# Reading a nanobody interface through its substitutions

The target is a nucleotidyltransferase domain-containing protein from a Candidatus Woesearchaeota archaeon.

Target sequence: MVKIHNTKKEIIQLLLSHKNREFTIRNIAQNISIDYKTVHGVMQELIRNNLVHAKKIGQTVLCSINPNEFNEDIFIAELSRRENLLKNKDLSSLYSYFKDIKEPFFILLLFGSYASGKNRKGSDIDLMLITNNENTKEKIKSKIALIPWEIHLTQFNSEEFIAMLKTTEFNVGKEAFYNNIILYGIEDYYRMIQYV

Starting nanobody binder, numbered sequentially along the chain: EVQLVESGGGVVQPGGSLRLSCVASRILNNDTIMAWYRQTPGNQRDWLATILYGDQKVYADSVKGRFTVSRDNAKNTVYLQMNSLRPEDTALYYCRDPNDDYWGQGTLVTVSS

Folding the sequences together gives this model.
């Protein structure tokens, strides 16, 4: 019972953390350490609901997340991804600096090496702020100035970020799209990208 | 204080063209992000175009196909080429690194018959 609900969350977490990869159902089962039969059943539901793309290449079915669909299952998985990140005390402390910002419509992404878990000693913490509001930008920058770690902030408005995703060439927007943990604004993020 | 000087504004008829310039006091290179914005009285500044790392360019839908951003690092200058101008393009135009807090004085473009 509880295991089946966790299976859906773990599948979606895996796929959201590897948006540019394709997996077999067997690969997914191995990555999350859950039996193939259980994973197969949940994957069929996710495919039916258009949360997962499946394509057949010869005898193999390759699965990937549909990055433009959003529902409760995606929201729960994104919350879980953030909670896993925040087990790191330094990142939890960093996250807490932004809790009292009153502006309701901003998106703060962690990307780069800290988002992928490939950070090394001396790595900057890469943050992307997406907002259309200069007051929000000023507040975020003021909070960052108080944080004792090396932070590299990149700021764009939402239209600018969307434009970066629509190009064919690689850019910082696509880097953050493929490899992120959403610190703030999960619902707004998915609303912004749903038509990219 | 970082100084950005926008220039090249003026009065032009609908369908006309202008090229705006933005001269920065700091050195520009291919790692610099610079963007153009415009503002009408009583409104927030609207984003128009950004030149990203490696000279990739992105545009707002309202100006795509009509406006072109470029830079000349030897002259420390970013340009906005504006073609097929319309009366709704009348505004005060600004350039800035999106991450900077400063705005220059801007350069006024008036499109009227």

Every structure and binding outcome here comes from computation, and none has been measured.

## 1. D31N

The binder's Asp31, in CDR1, makes no lasting contact with the target. Is D31N expected to increase affinity?

No change is expected. Asn31 is equally unengaged, so removing the charge probably matters little. The starting design remains the parent sequence, the one each mutant must beat.

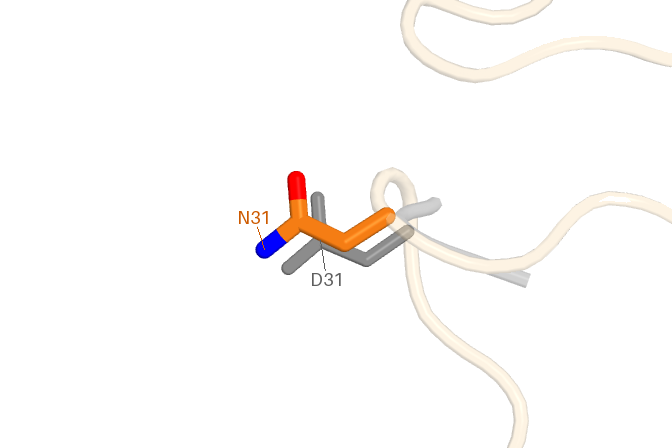
D31N, with no target residue near enough to draw; close-ups show the old side chain in gray, the new in orange and target residues in blue. Only one of the repeated predictions is pictured each time, with dashes for its possible hydrogen bonds; the text counts only contacts that most of the models share.

## 2. D101K

In CDR3, the binder's Asp101 rests against target Lys141 and forms a salt bridge with it. If you tried D101K, what would you anticipate?

The prediction is a decline, with no reliable placement of the binder. Reversing the charge probably turns attraction to Lys141 into repulsion. Asp101 stays.

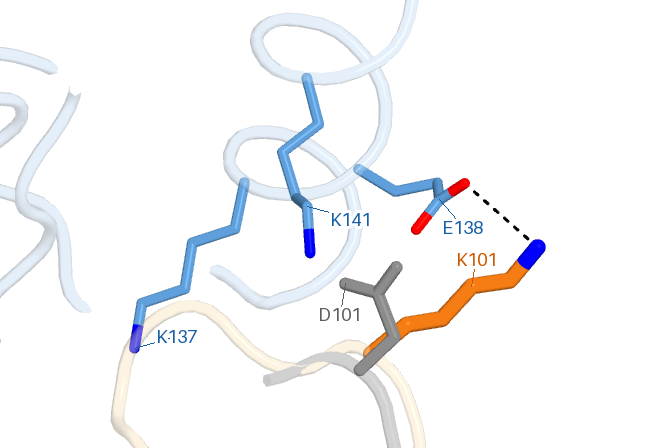
D101K beside target Lys137, Glu138 and Lys141.

## 3. N29S

The binder's Asn29, in CDR1, has no consistent partner on the target. How would binding shift with N29S?

It would probably not shift. The smaller serine finds no partner either, and the substitution is left behind.

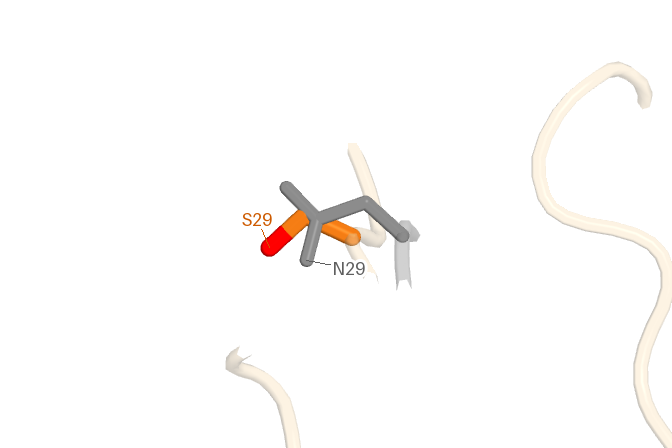
N29S, with no target residue close enough to show.

## 4. D55N

Asp55 belongs to the binder's CDR2 and does not steadily touch the target. What happens to affinity with D55N?

Predicted affinity holds steady. Asn55 also stays clear, suggesting that this charge contributes little. The parent sequence is unchanged.

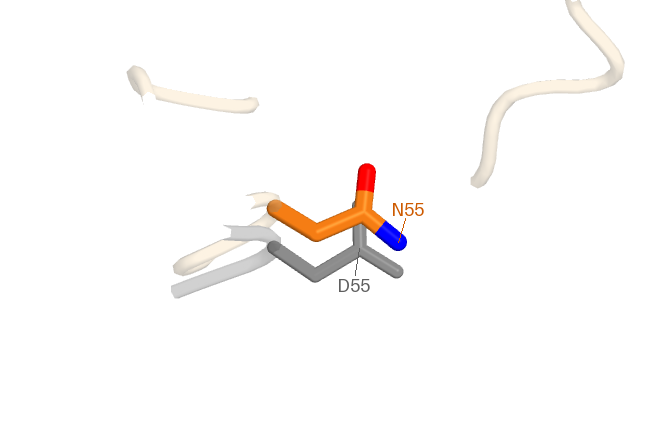
D55N, with no target residue in drawing range.

## 5. N99D

The binder's Asn99, in CDR3, hydrogen-bonds to the backbone of target Leu153 and Gln155, while its own backbone bonds to target Lys141. With N99D, is binding tightened or loosened?

Tightened, in the model, and this mutant becomes the parent sequence. Asp99 lies against target His152 and hydrogen-bonds to Thr154.

The wider interface rearranges too. Binder Tyr37 gains a hydrogen bond to target Glu160, binder Pro98 pairs its backbone with target Gln155, and binder Leu52 moves from target Phe156 to Asn171. The salt bridges from binder Arg96 to target Glu134 and binder Asp101 to target Lys141 disappear. The benefit may come from this whole reseating.

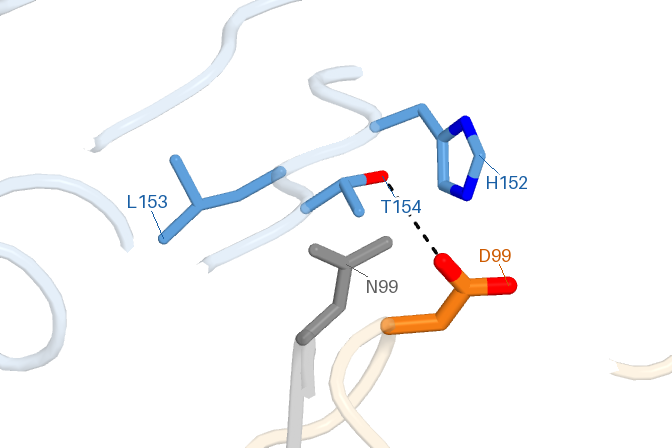
N99D with target His152, Leu153 and Thr154, the old binder overlaid on the new pose.

## 6. D101Y

The binder's Asp101 now leans on target Gln155, near the like charges of Glu134 and Glu138. True or false: D101Y would outperform the parent sequence.

False: it is predicted to do far worse and is dropped. Tyr101 lies against target Glu138. Binder Arg96 regains its salt bridge and Leu52 its contact with target Phe156, but binder Tyr37 loses target Glu160 and binder Gln56 loses target Thr167. The bulky ring may unseat the binder, at a cost beyond any relief of repulsion.

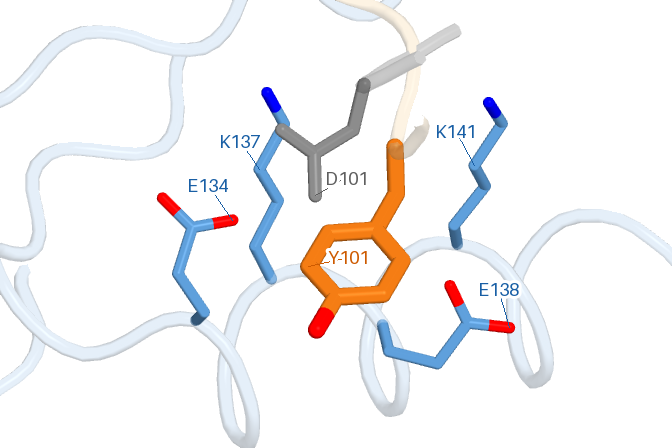
D101Y with target Glu134, Lys137, Glu138 and Lys141, the old binder overlaid on the new pose.

## 7. D101S

Serine offers a small, neutral replacement for that same binder aspartate, next to target Gln155, Glu134 and Glu138. Is D101S expected to increase affinity?

No, a decrease is expected, so Asp101 stays. Ser101 only grazes target Glu138 and Lys141. Binder Arg96 bridges to target Glu134 and the backbone of binder Asp99 bonds to target Lys141, but binder Gln56 no longer nestles against target Thr167.

Bulk alone cannot explain the losses at position 101. All three replacements remove a negative charge, which may suit the target lysines in this region even without a direct salt bridge.

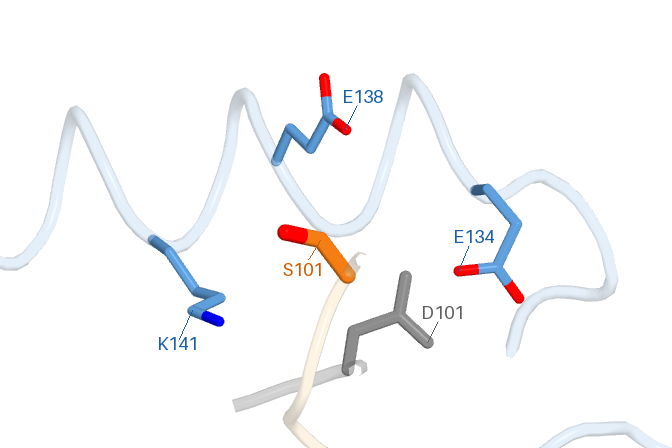
D101S with target Glu134, Glu138 and Lys141, the old binder overlaid on the new pose.

## 8. R96I

The binder's Arg96, in CDR3, lies along target Gln155 and hydrogen-bonds to its backbone, close to the positive Lys137. What would you anticipate from R96I?

A steep predicted decline, with no trustworthy bound arrangement. Isoleucine has neither arginine's reach nor its hydrogen-bond donors, which apparently matter more than the nearby like charge. Arg96 is retained.

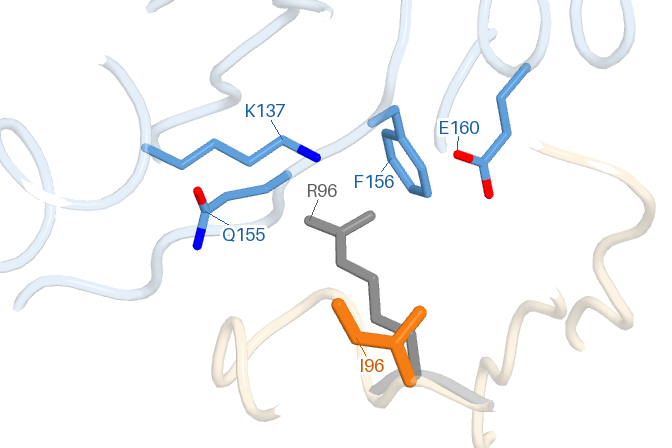
R96I with target Lys137, Gln155, Phe156 and Glu160, the mutant overlaid on the earlier design's pose.

## 9. T50S

In CDR2, the binder's Thr50 both presses against target Glu160 and hydrogen-bonds to it. How would binding shift with T50S?

It would likely weaken sharply, so threonine stays. Ser50 keeps the hydrogen bond but loses the close fit, and binder Gln56 loses its packing against target Thr167. Threonine's methyl group may fill space and orient the hydroxyl, although these small contact changes hardly explain so large a drop.

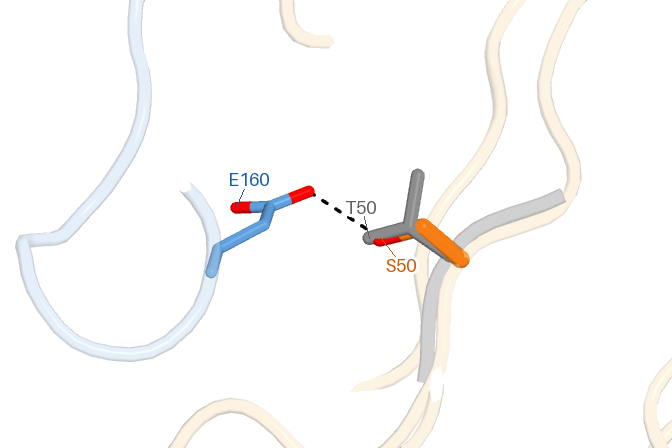
T50S next to target Glu160.

## 10. P98V

The binder's Pro98, in CDR3, sits against target Phe156 and shares a backbone hydrogen bond with Gln155. What happens to affinity with P98V?

Predicted affinity rises, giving a new parent sequence. Val98 keeps the Phe156 contact without the backbone bond. Binder Arg96 gains a hydrogen bond to target Gln155, and binder Asp101 moves away from target Glu134 into a salt bridge with Lys137. Meanwhile, binder Ile33 lets go of target Phe156, and binder Asp99 loses its bond to target Thr154.

Valine plausibly preserves the hydrophobic contact while freeing the loop from proline's ring, allowing better charge pairing.

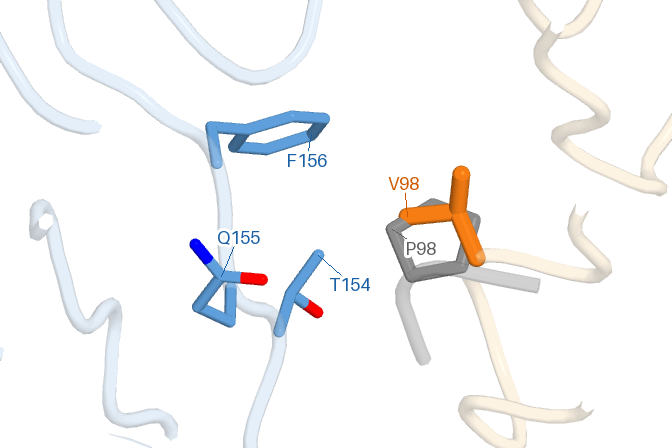
P98V alongside target Thr154, Gln155 and Phe156.

## 11. T50V

The binder's Thr50 still hydrogen-bonds to target Glu160, and valine has nearly the same shape. With T50V, is binding tightened or loosened?

Greatly loosened, by the look of the prediction, which settles on no dependable complex. Valine puts a methyl where the carboxylate had a hydroxyl partner. Together with the serine result, this suggests that position 50 needs both the hydroxyl and the branched shape. Thr50 remains.

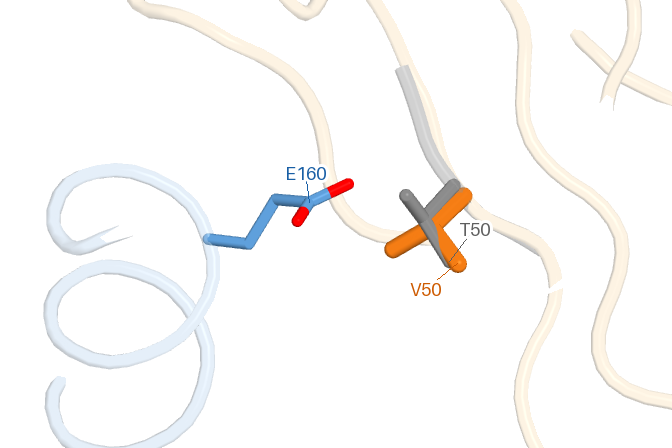
T50V next to target Glu160.

## 12. N29S

In the current parent sequence, Asn29 still has no regular contact with the target. True or false: N29S would now come out ahead.

False: the two are predicted to tie. Ser29 remains uninvolved despite the CDR3 changes and is not adopted.

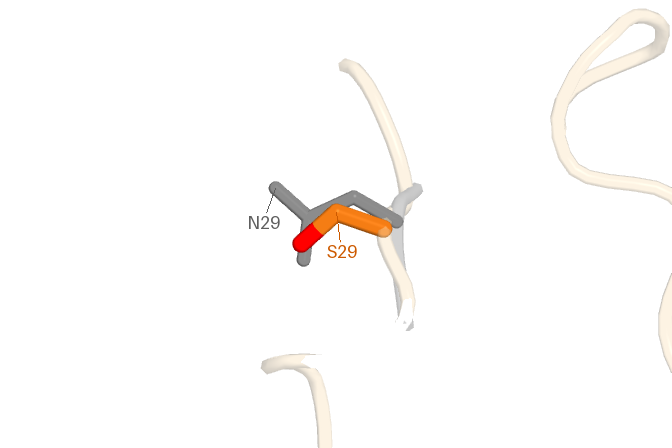
N29S, again with no target residue near enough to draw.

## 13. Y53D

The binder's Tyr53, in CDR2, rests on target Val172 and hydrogen-bonds to its backbone. Is Y53D expected to increase affinity?

No change is expected, and the parent sequence stands. Asp53 merely brushes Val172, so the tyrosine's contacts seem dispensable. A visible contact need not contribute much.

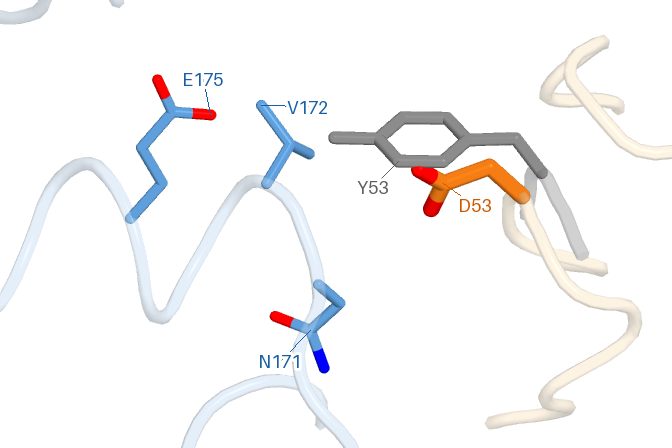
Y53D near target Asn171, Val172 and Glu175.

## 14. L52I

Also in CDR2, the binder's Leu52 fits against target Met164 and Asn171. What would you anticipate from L52I?

A decline is predicted, and leucine stays. Ile52 touches the same residues, so the contacts leave the loss unexplained. Branching closer to the backbone may fit this surface less well.

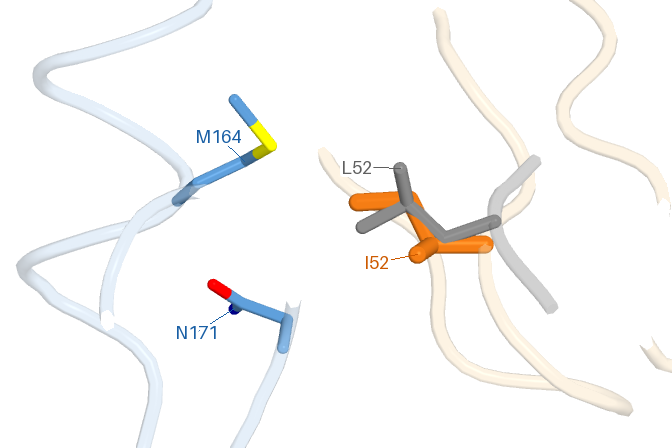
L52I against target Met164 and Asn171.

## 15. V98I

The binder's Val98 lies against target Phe156, and isoleucine is one carbon larger. How would binding shift with V98I?

It would likely weaken greatly, and no convincing pose emerges. Since proline and valine both fit, the space may be too tight for anything longer. Val98 is kept.

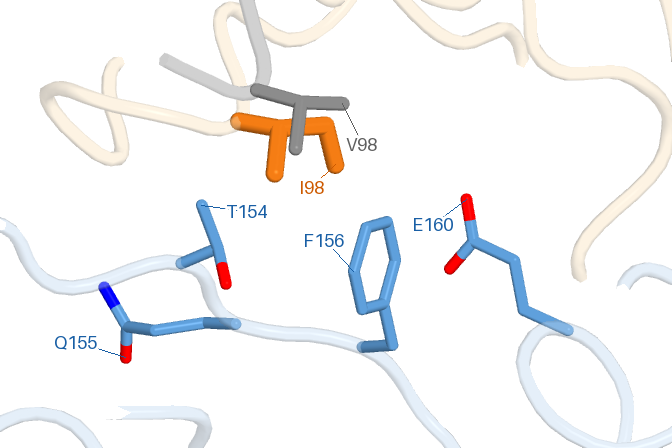
V98I with target Thr154, Gln155, Phe156 and Glu160.

## 16. Y53R

The binder's Tyr53 still leans on target Val172 and bonds to its backbone. What happens to affinity with Y53R?

Computed affinity rises, and this mutant becomes the parent sequence. Arg53 makes only glancing contact with target His152, which does not explain the gain. Attraction to nearby target Glu175 is conceivable, but no salt bridge appears, and aspartate here carried no evident penalty.

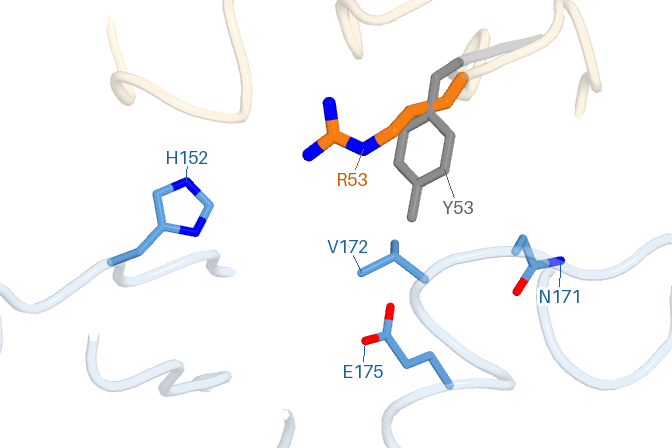
Y53R near target His152, Asn171, Val172 and Glu175.

## 17. V98P

With Arg53 in place, the binder's Val98 continues to touch target Phe156. On returning to proline with V98P, is binding tightened or loosened?

Loosened, according to the model, so valine stays. Pro98 touches Phe156 and restores the backbone bond to target Gln155, but the pose shifts. Binder Gln44 loses its bond to the backbone of target Glu134, binder Arg96 loses a bond to target Gln155, and binder Asp101 no longer rests on target Lys137. This supports the idea that valine helps by letting its neighbors settle.

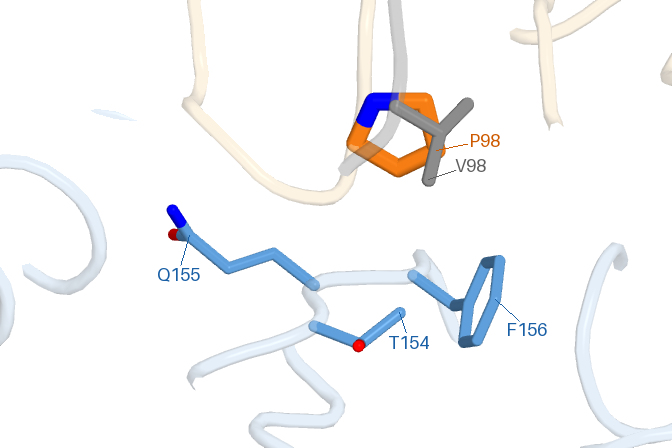
V98P alongside target Thr154, Gln155 and Phe156.

## 18. I33W

The binder's Ile33, in CDR1, only skims target Val172. True or false: I33W would outperform the parent sequence.

False: it is predicted to fall far behind and is discarded. Trp33 presses on target Thr154, Phe156 and Val172, and binder Gln56 gains a hydrogen bond to target Glu169. These additions do not explain the decline, though the large ring may crowd the interface.

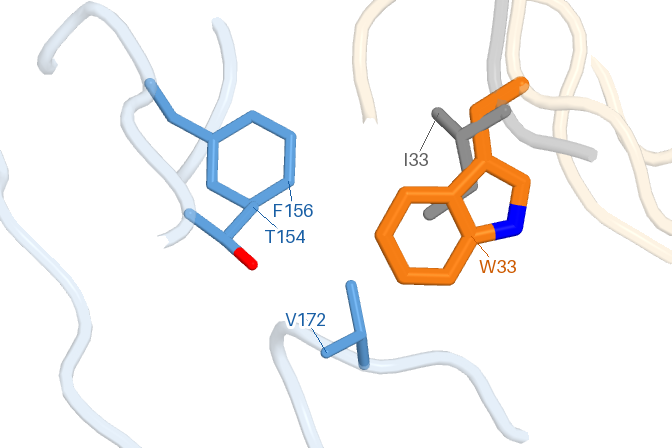
I33W with target Thr154, Phe156 and Val172.

## What the predictions favor

The best design carries Y53R, P98V and N99D. Its modelled interface is confident, and it is predicted to bind far better than the starting design.

Final sequence: EVQLVESGGGVVQPGGSLRLSCVASRILNNDTIMAWYRQTPGNQRDWLATILRGDQKVYADSVKGRFTVSRDNAKNTVYLQMNSLRPEDTALYYCRDVDDDYWGQGTLVTVSS

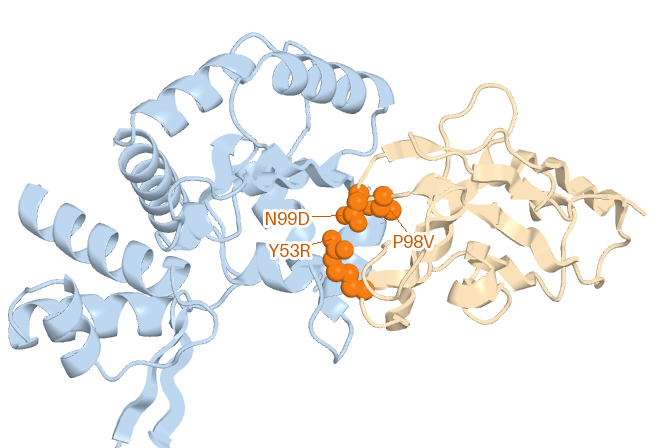
The final complex, with the target pale blue, the binder pale orange and side chains that differ from the start as orange spheres.

The predictions favor hydrogen-bond donors around target Glu160, supplied by binder Tyr37, Trp47 and Thr50, with threonine specifically preferred at 50. Binder Leu52 and Val58 provide nonpolar cover for target Met164, while binder Gln56 bonds to target Thr167, Asn171 and the Phe170 backbone. Of these positions, only 50 and 52 were varied.

In CDR3, the models favor Arg96 reaching target Gln155, a compact Val98 against target Phe156, and an acidic Asp101 pairing with target Lys137 and Lys141. Asp99 and, in CDR2, Arg53 also help, though neither has a firm contact in the final complex.

The changes to avoid are extra bulk at binder positions 33 and 98, a return to proline at 98, loss of the charged side chains at 96 and 101, and even close substitutes at 50 and 52. The substitutions tried at 29, 31 and 55 make little predicted difference. Throughout, fit and the seating of the whole binder appear to matter more than simply adding contacts.